Mutating a helical minibinder against a GrpB family protein

The target was a GrpB family protein from Gammaproteobacteria. Its site was a broad, mostly helical surface that extended onto neighboring strands and loops, mixing hydrophobic patches with basic side chains.

Target sequence: MRERSREQGMYIYPYNHDWPHDFQEEAKLIRSIYVGSIQLNHIGSTAVEGLCAKNCIDILGVVTNLEDVRENLQNLERIGYHHKGSYGIEGRAYFSKQKRKVHFHIFPVGHHAIRTHLGFVETMCANPSLVQKLNKLKTQLHSKYPQDKDAYQKEKAVFYAEIQKKL

Starting binder, 88 residues: MEAEEQKEKFIELLEELAKNNIDNPEIVSELIEIIVKFGSEFSNKDFYEFFIKAQELVKEAKSKNVKELLIILAELLWEDISAREDEE

The binder initially laid its second helix against target Y160, its third across target T116, H117 and F120, and its fourth along a path from target L130 to K54 and R92. All structures here were predicted, and every verdict on binding was computed from them rather than measured.

The first step was I71V+L76F. Binder I71 lay against target T123 and L130, and binder L76 against target K156 and Y160. The double substitution was predicted to be neutral for affinity, so the starting design remained the baseline. The valine touched target M124 and L130, while the phenylalanine traded Y160 for L134, K138 and F159, with no evident net benefit.

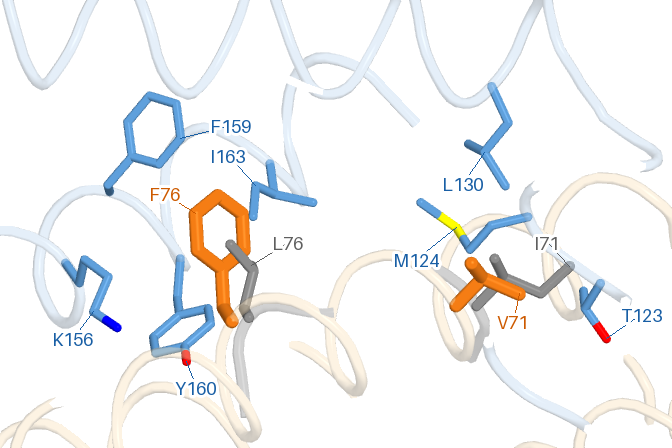
I71V+L76F near target M124, L130, K156 and F159, with old side chains gray, new ones orange and target residues blue. Dashes in these pictures mark polar contacts in a single prediction; the discussion ignores those that don't recur across predictions.

Next, Q55Y replaced a glutamine resting on target T116 and F120. This mutation appeared to boost predicted binding and entered the baseline. The tyrosine kept both neighbors, lay over target G119 and hydrogen-bonded to its backbone. Glycine leaves room on a helix surface, which the ring plausibly filled. Elsewhere, binder E68 gained a salt bridge to target K133.

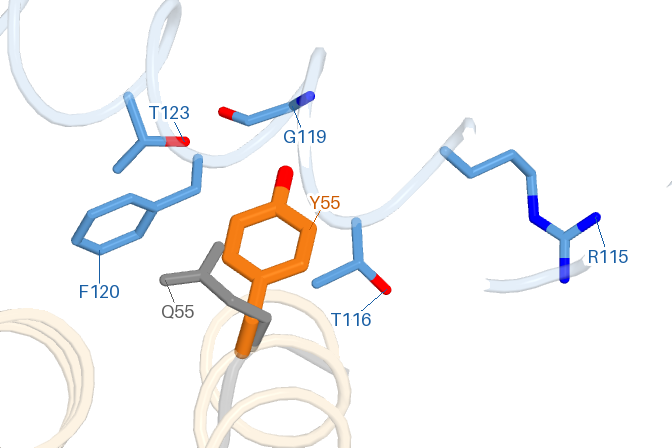
Q55Y beside target T116, G119 and F120.

E75F replaced a glutamate that hydrogen-bonded to target S45 and paired with K138, amid F120, M124 and L134. When it was introduced into the baseline, modelled binding held steady, and it was not kept. The ring settled among target L51, F120, L134 and K138, so hydrophobic burial may have offset the lost polar bonds.

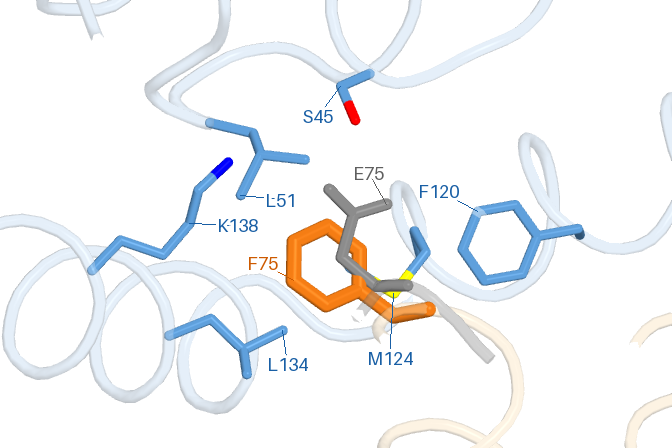
E75F among target S45, L51, F120, L134 and K138.

V36A shortened a valine that leaned on target A157. Versus the baseline, the variant was predicted to bind about equally well, and the valine stayed. Alanine only grazed A157, suggesting that this contact contributed little.

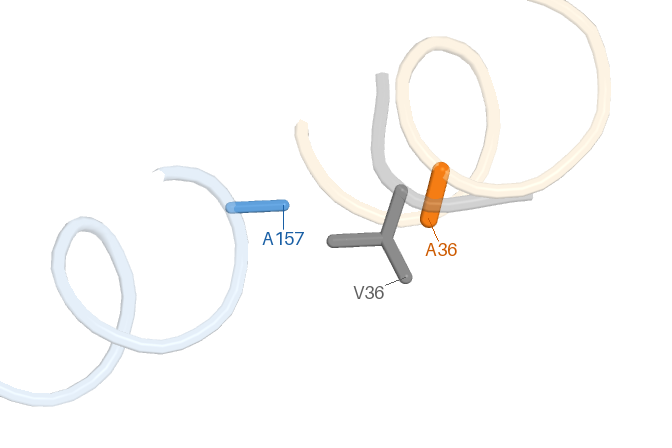
V36A opposite target A157.

In P25I+E68Q, the proline had just brushed target Q164, while the glutamate touched target L130 and paired with K133. The pair kept computed affinity at baseline and was set aside. Isoleucine made fuller contact with Q164, and glutamine lost the salt bridge. Either both effects were small or they cancelled.

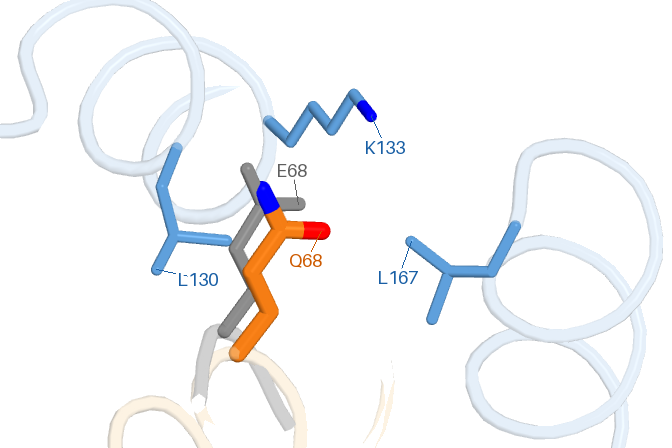
E68Q near target L130 and K133.

Y48V replaced a tyrosine that lay against target I89 and H117 and hydrogen-bonded to the histidine. The substitution sharply reduced predicted affinity and was rejected. Valine retained only I89. A short, branched side chain probably could not span the distance to H117, and it had no hydroxyl to offer.

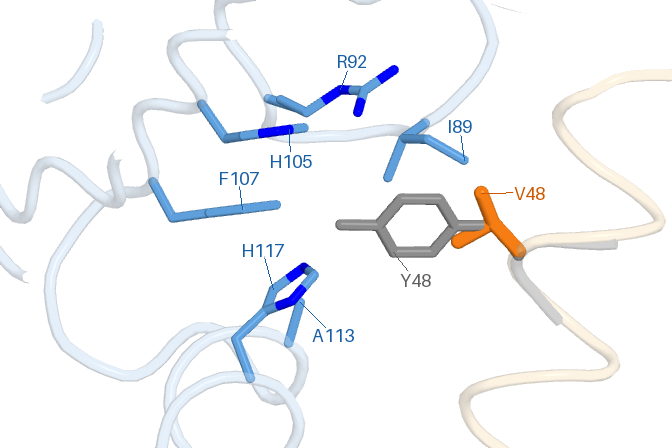
Y48V among target I89, R92, A113 and H117.

I32E put a charge where isoleucine had met target A157 and Y160. It appeared neutral in the predictions and was not retained. The glutamate merely skimmed target A157, V158 and A161, which suggested that the interface depended little on this part of the binder's second helix.

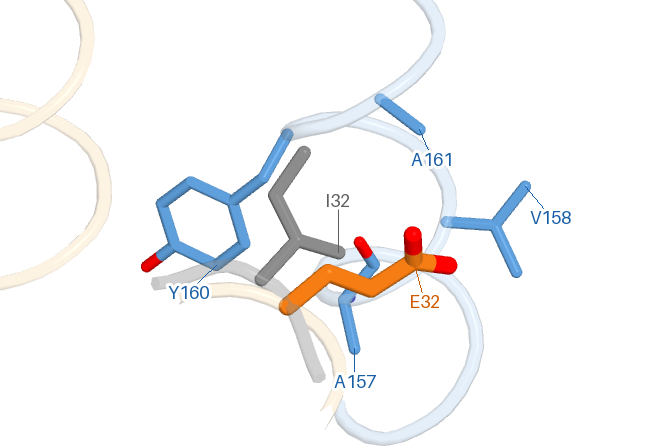
I32E beside target A157, V158, Y160 and A161.

I52V+D80N altered an isoleucine touching target H112, A113 and T116 and an aspartate paired with target K156. With both introduced, computed binding held steady, and the baseline stood. Valine kept only H112, and asparagine gave up the salt bridge. Binder Y48 picked up target A113, perhaps compensating in part.

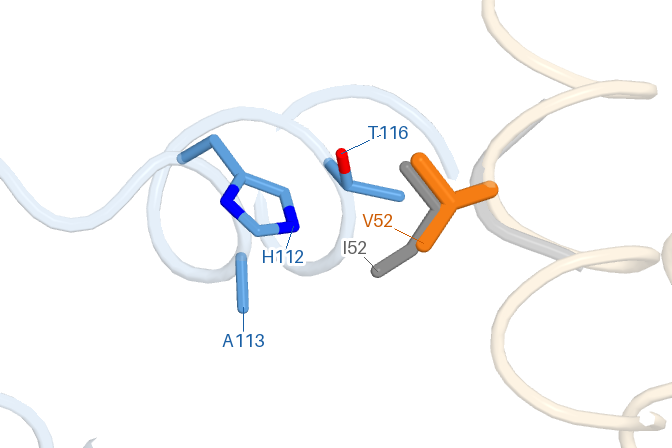
I52V near target H112, A113 and T116.

I71L+A83D changed the isoleucine on target T123 and L130, along with an alanine at the fringe of target K54, K149 and Q153. This variant was predicted to be the stronger binder and became the baseline. Leucine added target F120 and M124 to the old contacts, and aspartate formed a salt bridge with K54. Better hydrophobic fit and charge pairing were both plausible causes, but neither mutation was tried alone.

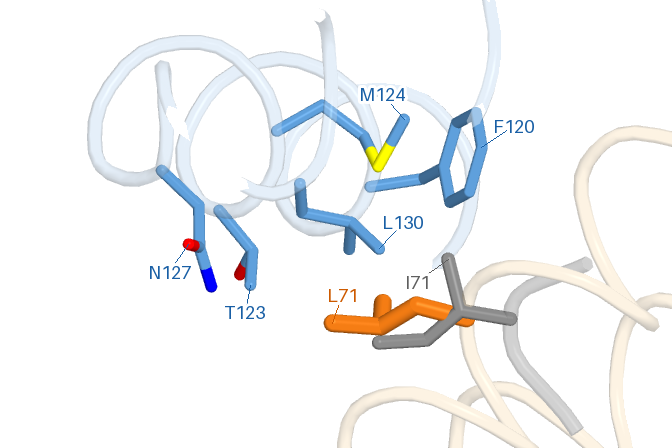
I71L among target F120, T123, M124 and L130.

W78V+E85S shrank two residues of the fourth helix. The tryptophan had contacted target G44, D58, H105 and H117, while the glutamate lay against target Y87 and Y94 and paired with R92. Together the mutations lowered expected affinity and were dropped. Valine reached only target F120, and serine made glancing contacts without the salt bridge. The lost bulk, the lost charge or both could have been responsible.

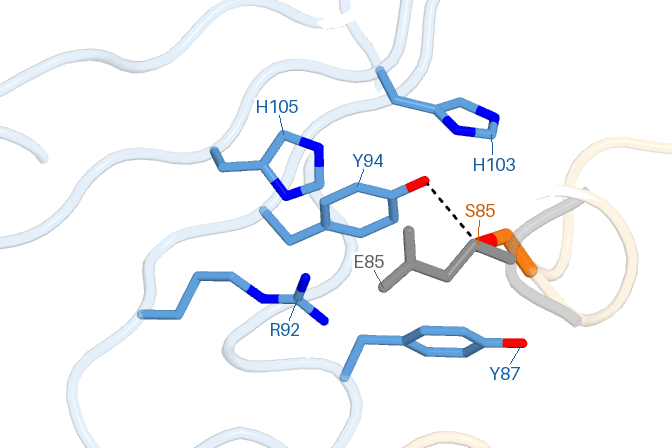
E85S near target Y87, R92 and Y94.

Then came L69D+L71G+E85D+E87M. Binder L69 had touched target L167, and binder L71 the patch around target M124. Binder E85 paired with target R92, and binder E87 grazed target K84 and Y87. The combination greatly reduced predicted affinity and was discarded. Binder D85 preserved the salt bridge and M87 made a backbone hydrogen bond to target Y87, but binder D69 and G71 scarcely reached the target. Stripping out the leucines and placing glycine within a helix seemed the likeliest cause, though neither change was isolated.

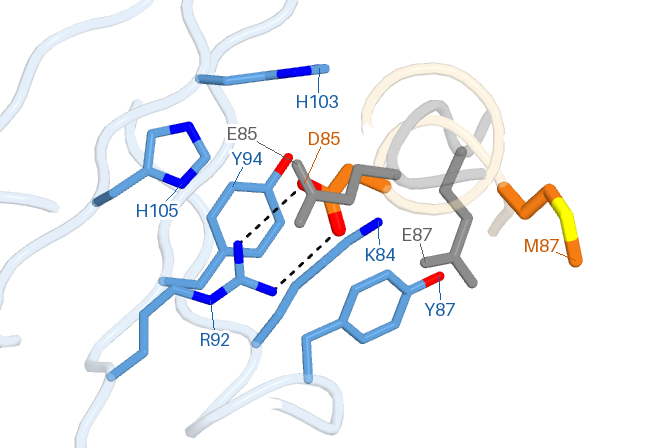
E85D+E87M near target K84, Y87, R92 and Y94.

I32L exchanged an isoleucine that by then rested only on target Y160. In the model it appeared neutral for binding, and the baseline was unchanged. Leucine also reached target A157 and A161, but, as with glutamate, the extent of contact here seemed to matter little.

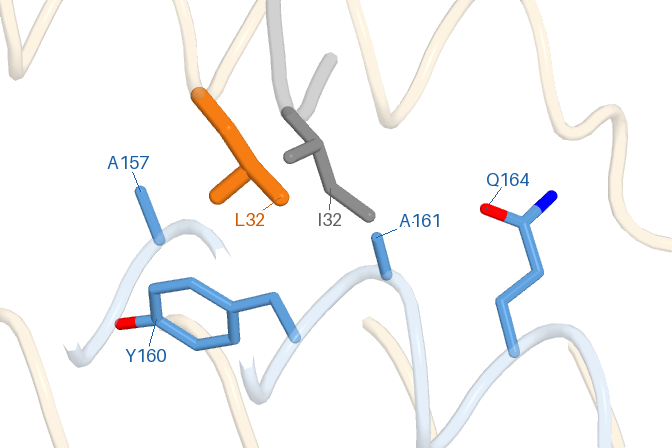
I32L beside target A157, Y160 and A161.

Y48L again replaced the tyrosine spanning target I89 and H117. When it was introduced, predicted binding declined, so the tyrosine stayed. Leucine, like valine, held I89 and lost H117. Hydrophobicity alone was apparently insufficient, although neither variant separated the value of the ring from that of its hydroxyl.

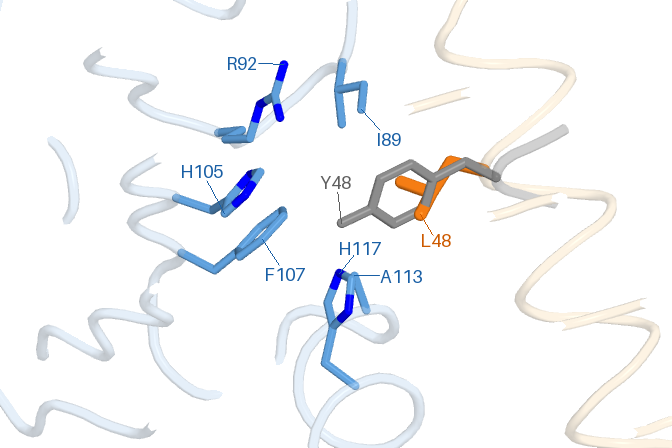
Y48L among target I89, R92, A113 and H117.

E79G+E88Q removed two acids, the first paired with target K138 and the second hardly touching target Q98. The variant was computed to be about as good a binder as the baseline and was not carried forward. Neither new residue held a lasting target contact, suggesting that these charges were dispensable.

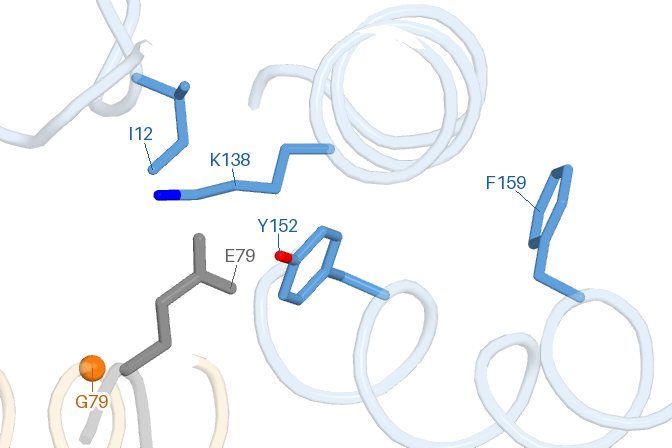
E79G near target K138, Y152 and F159.

I32L+V36A+F51M+Y55M involved two helices. Binder I32 and V36 had touched target Y160 and A157, respectively. The phenylalanine lay on target T116, H117 and F120, and the tyrosine covered T116, G119 and F120, hydrogen-bonding to G119 and T123. The set raised predicted affinity above baseline and was kept. Leucine touched A157 and Y160, alanine made only slight contact, and both methionines met F120, with binder M55 also on target T116. Elsewhere, binder P25 and V28 gained target Y160, and binder N44 hydrogen-bonded to the backbone of target Y87. Since I32L and V36A had each been neutral alone, the flexible methionines may have let the helices settle better, but their own contacts did not explain the gain, and a joint effect remained possible.

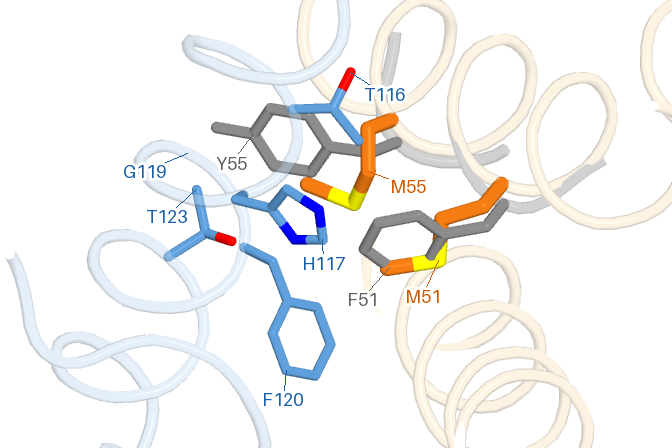
F51M+Y55M against target T116, H117, G119, F120 and T123.

That design was the best overall. It carried I32L+V36A+F51M+Q55M+I71L+A83D relative to the start and was predicted to bind far better, with a confidently modelled interface.

Final binder: MEAEEQKEKFIELLEELAKNNIDNPEIVSELLEIIAKFGSEFSNKDFYEFMIKAMELVKEAKSKNVKELLLILAELLWEDISDREDEE

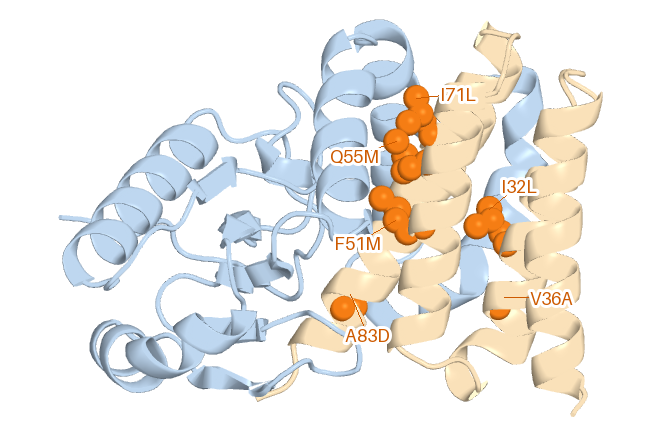
The final complex, with the target pale blue, the binder pale orange and side chains that differ from the start as orange spheres.

Taken together, the predictions favored an interface carried by the binder's third and fourth helices. They preferred tyrosine at binder position 48, reaching target I89 and H117, and hydrophobic side chains around target F120 and M124, in the best design methionines at 51 and 55 and leucine at 71. On evidence from combined mutations only, they also favored tryptophan at 78 and acids at 83 and 85, facing target K54 and R92. Binder positions 32 and 36 were tolerant, and the salt bridges from 68, 75, 79 and 80 could each be lost in the variants tried. The changes to avoid were a smaller aliphatic residue at 48, shrinking 78 and 85 together, and probably replacing the leucines at 69 and 71 with aspartate and glycine.